The target is a bacterial AlpA family transcriptional regulator.

Target sequence: MADQAPTEERADDAPEKDEEEQRSTIYMLWPEVMRESTLSKTVIQRLMKRGKFPLPVQLSPNRVAWVRSEFEEWDEAKKRERALEVEAA

Starting nanobody, numbered sequentially along the chain: QVQLVESGGGLVQAGGSLRLSCAASGRASSIQLTGWFRQAQGKEREFVATINRIDGSTYYTNSVKGRFTISRDDATNTVYLQMNSLKPEDTAIYYCAAGLFAFDSGGRRPSDYSYWGQGTQVTVSS

This is the structural model for those sequences.
């Protein structure tokens, strides 16, 4: 019961701790989506026009964002596609 | 997120018609692919038809081509399966399935879909 909560980081390490601010846990903006998918904006826009990438939500007139869990489902679906190809062969 | 409710199943004589509905709720605007699968007693679930909401493309399994039509009403987030010229071998539980995106596989495999309804029974008597 003597767990103390207020240690800033660092019971462990890793240098990821000096930091880090928290990004939104619900939404991803363009820079994060491009970075995490490794796709350019042009490629993502083309995929969206064909129904092959998650659609963004309009958060305000000037901001769109992707729902993080939907992006994660897209990523998992790409991984499943690879697994199905291996099983079918 | 997304909940799917099928309706429109029932008992019909061979040669008859039924229209199944799949109403989506929750984050339904995120759905880009909707399909119908069916499972007859003692058999594996099989693909029937699918529609891509974004580009409008459709695909059907061969045994239903010309008899079944999949369509979507954008205003109500509802997908329909119009089934004409029904045969006893169409008897099955019909499942609606939804995916957030389409892949090159075309939506013919159950693993292409993330959300599933509970099914509606279609029974075609001779």
């Amino acid at each position: 019961m003597a767990d103390q909560a207020p240690t800033e980081e660092r019971a462990d390490d890793a240098p990821e701790k000096d930091e880090e601010e928290q990004r939104s846990t619900i939404y991803m903006l363009w820079p994060e989506v491009m970075r995490e998918s490794t796709l350019s904006k042009t490629v993502i826009q083309r995929l969206m026009k064909r129904g092959k990438f998650p659609l963004p939500v309009q958060l305000s007139p000037n901001r769109v964002a992707w729902v993080r869990s939907e992006f994660e489902e897209w990523d998992e679906a790409k991984k499943r596609e690879r697994a199905l190809e291996v099983e079918a062969a | 997120q997304v909940q799917l409710v099928e309706s429109g199943g029932g008992l019909v004589q061979a040669g008859g018609s039924l229209r199944l509905s799949c109403a989506a709720s929750g984050r339904a605007s995120s759905i880009q692919l909707t399909g119908w699968f069916r499972q007859a007693q003692g058999k594996e679930r099989e693909f029937v038809a699918t529609i891509n909401r974004i580009d409008g493309s459709t695909y059907y399994t061969n045994s239903v081509k010309g008899r079944f039509t999949i369509s979507r009403d954008d205003a109500t987030n509802t997908v329909y399966l119009q089934m004409n010229s029904l045969k006893p071998e169409d008897t099955a539980i019909y499942y609606c399935a939804a995916g957030l995106f389409a892949f090159d596989s075309g939506g013919r495999r159950p693993s292409d879909y993330s959300y599933w309804g509970q099914g509606t029974q279609v029974t075609v008597s001779s």

All structures and outcomes here are computed, so every statement about binding is a prediction, not a measurement.

## Trial 1

I54V+A102V+Y115R ranks better than the start and becomes the working design. In CDR3, Y115 hydrogen-bonds to target E73, whereas R115 forms a salt bridge with it, a plausible source of the gain. V102 retains the backbone hydrogen bond to target G51. In CDR2, I54 lies against target K49, R50, G51 and L55, but the shorter valine reaches only R50. Binder S30 and N52 also lose hydrogen bonds, so the design improves despite shedding contacts.

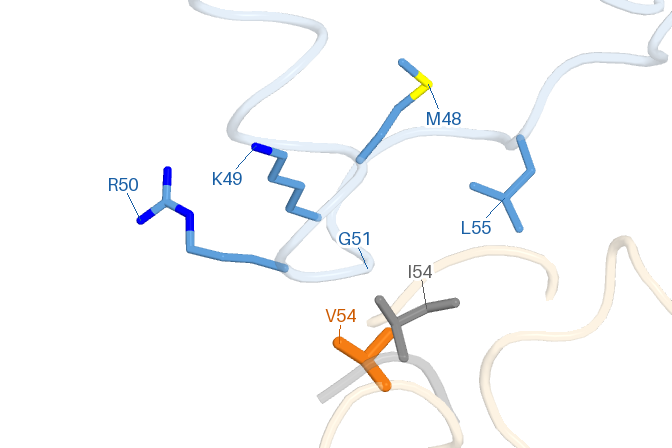
I54V beside target K49, R50, G51 and L55, with the old side chain gray, the new one orange and target residues blue. Here and below, any dashes link polar atoms that lie close in one sampled model; some don't hold up in repeat predictions, and the text doesn't count them.

## Trial 2

F101I+F103L is predicted to strengthen binding and is carried forward. I101 stays on target F53, P54 and W74, trading E73 and A77 for K52. L103 extends the phenylalanine's contact with target A77 to E81, and binder V102 gains a backbone hydrogen bond to target K52. Leucine may fit this helix face better, though neither change is tested alone.

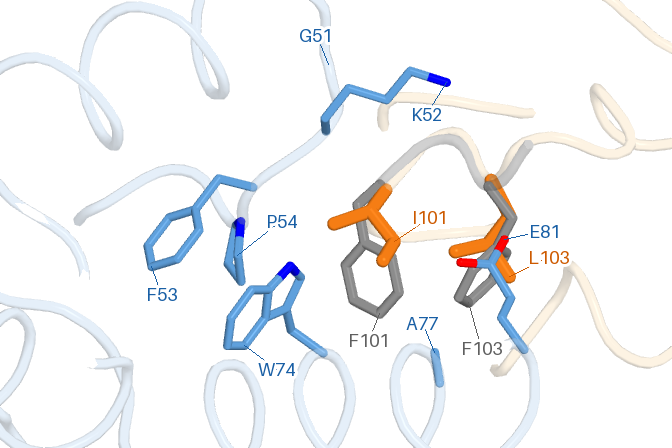
F101I+F103L among target K52, F53, P54, W74, A77 and E81.

## Trial 3

L100A+D104N+R109Q brings a large predicted loss, and the variant cannot be placed reliably on the target. In the working design, L100 rests against target E70, D104 pairs with target K52, and R109 only grazes target L84. Shortening the leucine and neutralizing the aspartate could both cost something, but without a dependable structure their shares are unknown.

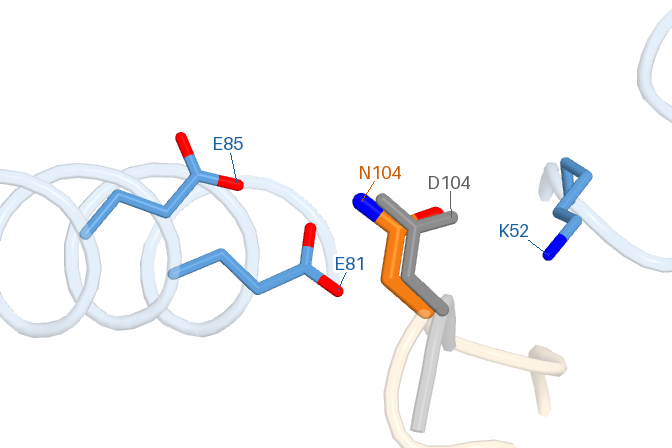
D104N near target K52, E81 and E85.

## Trial 4

S29G+L100F+I101V ranks far worse, again with no trustworthy binding mode. S29, in CDR1, has little contact to lose, just brushing target L55. The other changes put a bulky ring where leucine meets target E70 and shorten the side chain on target F53, P54 and W74, which may spoil the fit of CDR3.

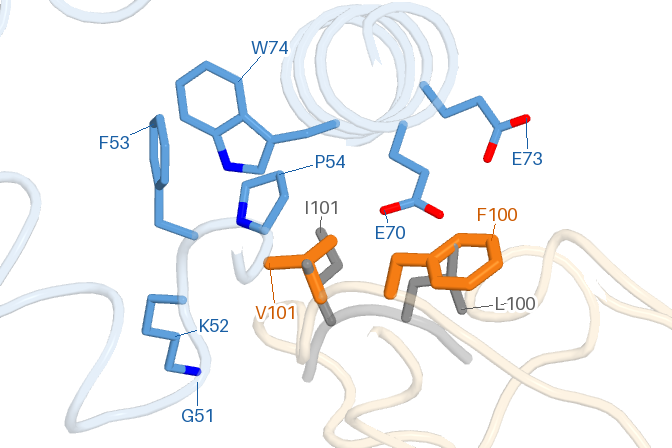
I101V+L100F with target F53, P54, E70, E73 and W74.

## Trial 5

L103G+D104G+R115Y is predicted to weaken binding. The glycines make backbone hydrogen bonds to target K52 and E81, but leucine's packing on A77 and E81 is gone, as is the aspartate's salt bridge to K52. Y115 returns to an ordinary hydrogen bond with target E73, and binder R27 loses its hold on target L55 and its packing on E70. Backbone bonds apparently do not cover these combined losses.

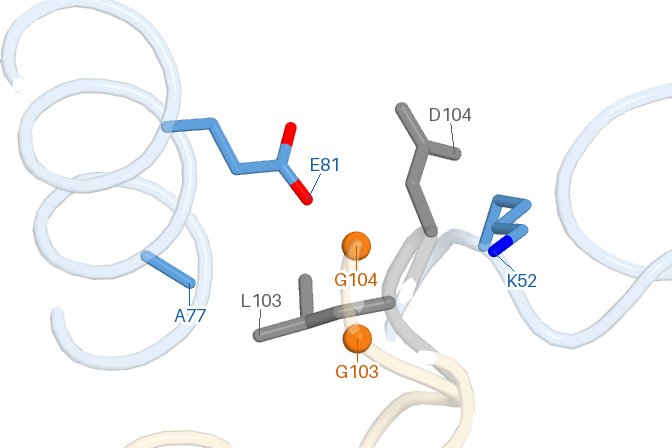
D104G+L103G next to target K52, A77 and E81.

## Trial 6

With S29F+S30F+S114I, the complex is predicted to be strongly destabilized, and its arrangement is uncertain. S29 and S30 make only glancing contact with target L55 and E70, and there may be no room for adjacent phenylalanines. Isoleucine also cannot replace the hydroxyl through which S114 hydrogen-bonds to target E73.

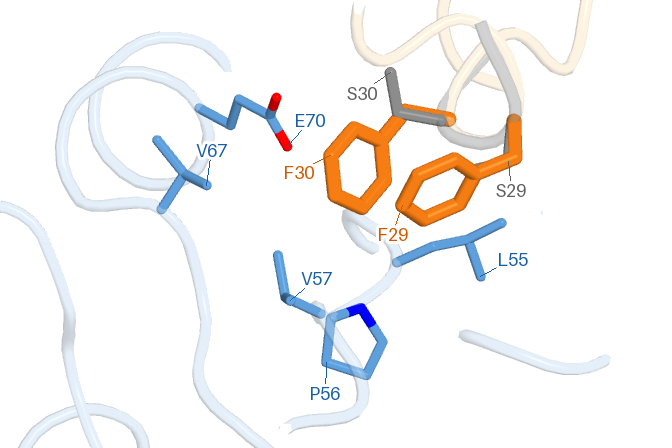
S30F+S29F laid onto the earlier design's pose, near target L55, P56, V57, V67 and E70.

## Trial 7

G99A+I101F+D104G yields a predicted gain and is the new working design. The restored F101 keeps the isoleucine's contacts with target K52, F53, P54 and W74 and adds E73 and A77. Neither residue at binder position 99 steadily touches the target. G104 gives up the K52 salt bridge but keeps its backbone bond to target E81, and it removes a negative charge from beside E81 and E85. The ring's broader coverage is a likely contributor, which hints that the earlier gain with F101I+F103L owed more to the leucine.

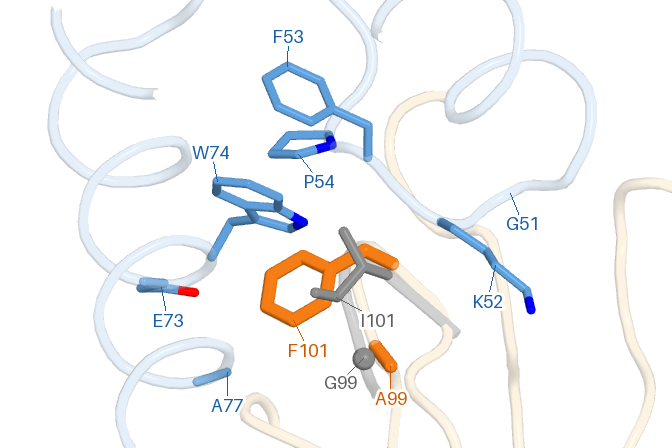
I101F+G99A with target K52, F53, P54, E73, W74 and A77.

## Trial 8

L100S+F101R+L103M ranks far worse and gives no reliable docked structure. It replaces the side chains lying on target E70, on the F53/P54/W74 patch and on A77. Arginine is a natural suspect, since it brings a charge to a largely nonpolar surface, but serine also removes the leucine's packing.

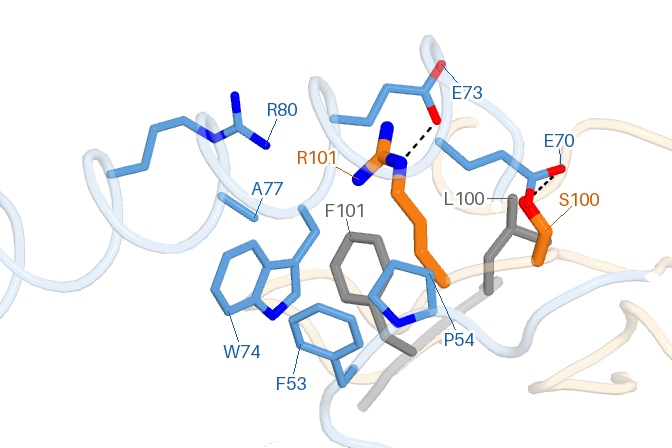
F101R+L100S near target F53, P54, E70, E73, W74 and A77.

## Trial 9

V102I+G104D+R108L is predicted to stabilize the complex and takes over as the working design. I102 keeps the backbone bond to target G51 and now also packs against it; lacking a side chain, a glycine lets a neighbor come close. D104 recovers the salt bridge to target K52, at the price of sitting near E81 and E85 again. Position 108 of the binder makes no lasting contact before or after, so contacts cannot explain any effect it has.

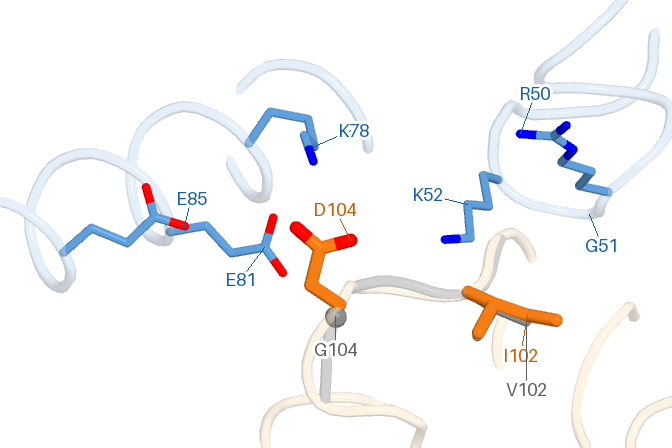
G104D+V102I beside target G51, K52, E81 and E85.

## Trial 10

A large predicted loss follows A99I+I102D+R115Y, with no dependable placement of the binder. Aspartate puts a charge where isoleucine lies against target G51, and tyrosine cannot form the salt bridge to target E73. A99 has no steady target contact, though a larger residue there might distort the loop.

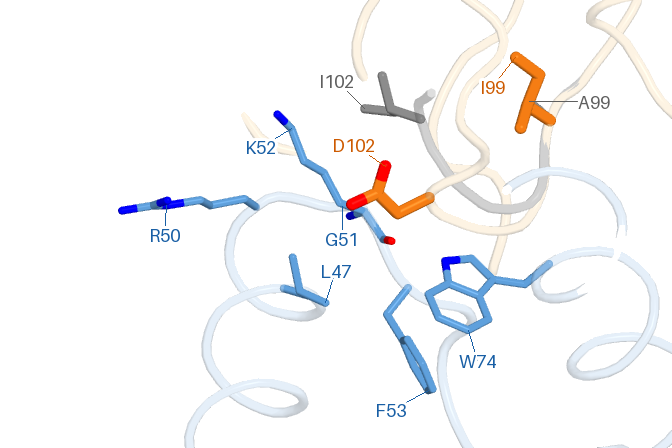
I102D+A99I laid onto the earlier design's pose, near target R50, G51, K52, F53 and W74.

## Trial 11

S29D+D104N ranks about the same, and the working design stays. D29, like the serine, only skims target L55. N104 loses the K52 salt bridge, but it keeps the backbone bond to target E81, packs against that residue and avoids the repulsion from E81 and E85. These effects may roughly cancel, suggesting that D104N was not by itself responsible for the loss in trial 3.

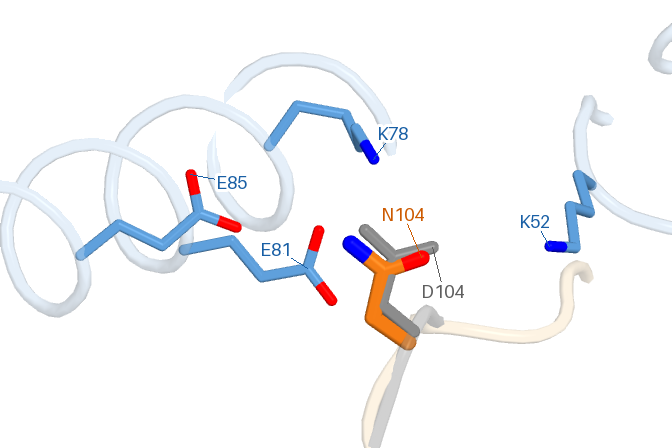
D104N among target K52, K78, E81 and E85.

## Trial 12

L103W+D104E is predicted to weaken binding sharply. W103 meets target A77 and E81 just as leucine does, and E104 still pairs with target K52, but the backbone bond from position 104 to E81 disappears. The larger side chains may push the loop off the helix, though the contacts only partly explain so large a drop.

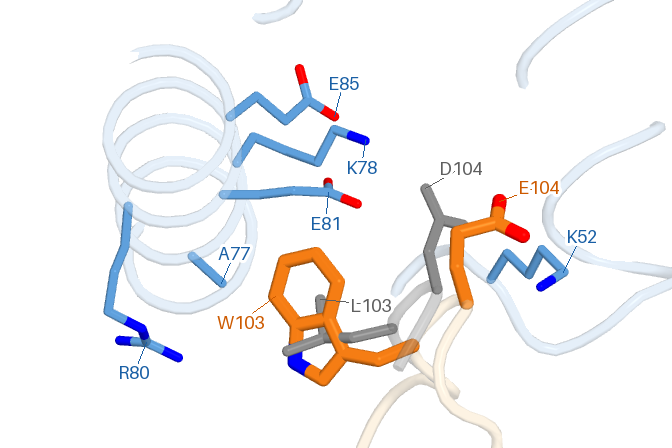
L103W+D104E with target K52, A77, K78, E81 and E85.

## Trial 13

Q32E+L100G+I102K ranks far worse, leaving the binding mode unresolved. Q32, in CDR1, lies on target G51 and L55 and hydrogen-bonds to the F53 backbone; glutamate lacks its amide donor. Glycine removes the packing on target E70, and lysine brings a positive charge close to target R50 and K52. Any of these could be costly.

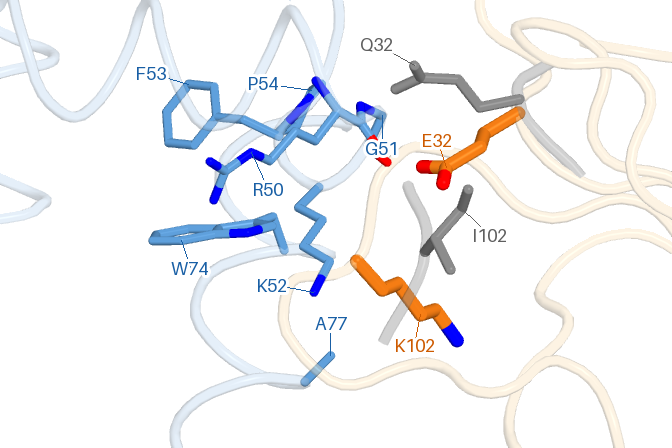
Q32E+I102K laid onto the earlier design's pose, near target R50, G51, K52, F53 and P54.

## Trial 14

S30Y+I102V+D104S results in a predicted loss. Y30 gains packing on target L55 and V57 where serine has no steady contact, but binder R27 loses its bond to the L55 backbone. V102 keeps the isoleucine's contacts with target G51, while S104 exchanges the K52 salt bridge for a side-chain hydrogen bond to target E81. The tyrosine may be competing with R27, so that its new packing brings no net benefit.

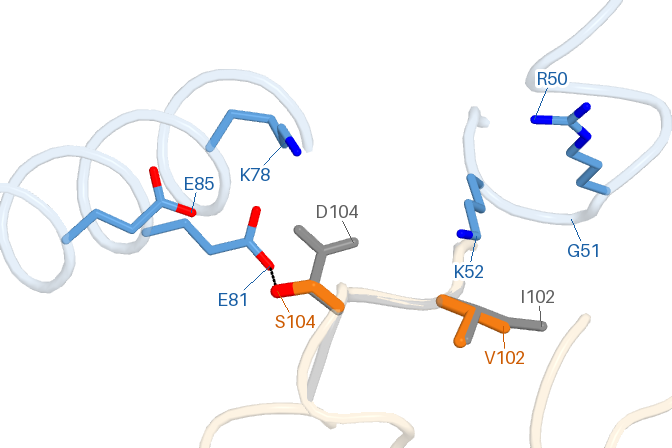
D104S+I102V beside target G51, K52, E81 and E85.

## Trial 15

F101Y+I102L+L103K is predicted to destabilize the complex markedly. Y101 contacts target K52, F53 and W74 but loses P54, E73 and A77, perhaps because its hydroxyl shifts the ring. L102 holds on to target G51 and adds K52. K103 leaves target A77 and E81 and hardly reaches K52, and binder D104 loses its backbone bond to E81. CDR3 seems to peel away from the helix.

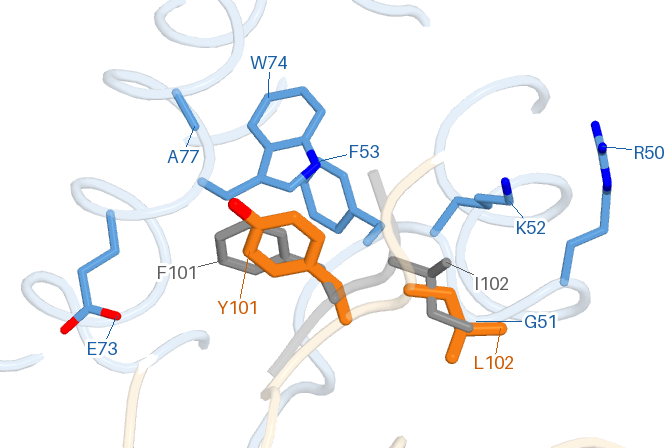
F101Y+I102L with target G51, K52, F53, E73, W74 and A77.

## Trial 16

R27Q+S29G+F101E ranks far worse, and no convincing complex emerges. R27, in CDR1, bonds to the target's L55 backbone, lies on V57 and forms a salt bridge with E70 that glutamine cannot make. S29 is peripheral. Glutamate at 101 replaces the ring on target F53, P54 and W74 with a negative charge near E73, probably a poor match.

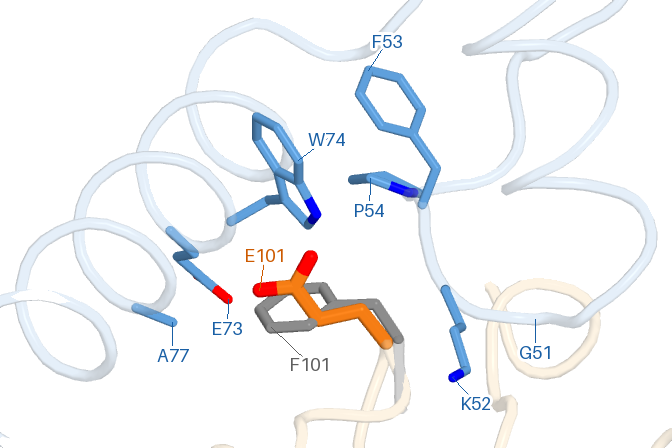
F101E laid onto the earlier design's pose, near target F53, P54, E73, W74 and A77.

## The resulting design

The best design is that of trial 9. It carries I54V+G99A+A102I+F103L+R108L+Y115R, ranks far better than the start and has a confidently predicted interface.

Final sequence: QVQLVESGGGLVQAGGSLRLSCAASGRASSIQLTGWFRQAQGKEREFVATINRVDGSTYYTNSVKGRFTISRDDATNTVYLQMNSLKPEDTAIYYCAAALFILDSGGLRPSDYSRWGQGTQVTVSS

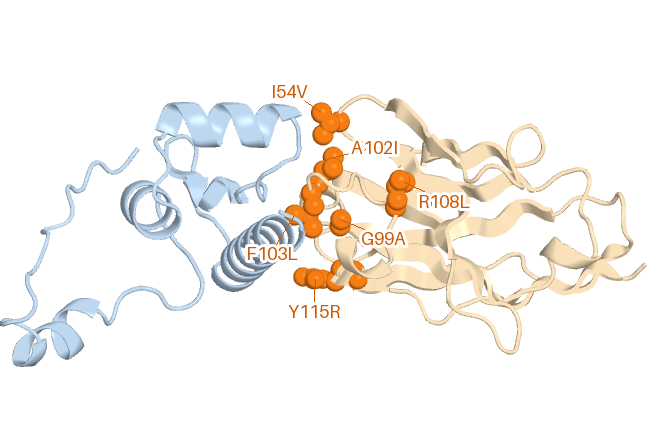
The whole final complex, with the target pale blue, the binder pale orange and side chains that differ from the start as orange spheres.

## What the target wants

The predictions favor a nonpolar CDR3 stretch lying across the target's G51–L55 loop and the adjacent helix. Binder position 101 suits phenylalanine on target F53, P54, W74 and A77, with isoleucine tolerated. Position 102 suits isoleucine or valine, with its backbone bonded to target G51, and position 103 suits leucine on target A77 and E81. L100, against target E70, is best kept, since every variant replacing it ranks far worse.

Around this core, the predictions favor binder R27 and R115 facing the acidic E70 and E73, and binder Q32 bonded to the target's F53 backbone, while V54 rests on target R50. Position 104 is more permissive: aspartate pairs with target K52, but asparagine and glycine also appear in designs that rank well, all keeping the backbone bond to E81.

The models disfavor charges at binder positions 101–103, added bulk at 100 or 103, and aromatics at 29 or 30. Because the changes always come in groups, these preferences are inferences from patterns across the trials.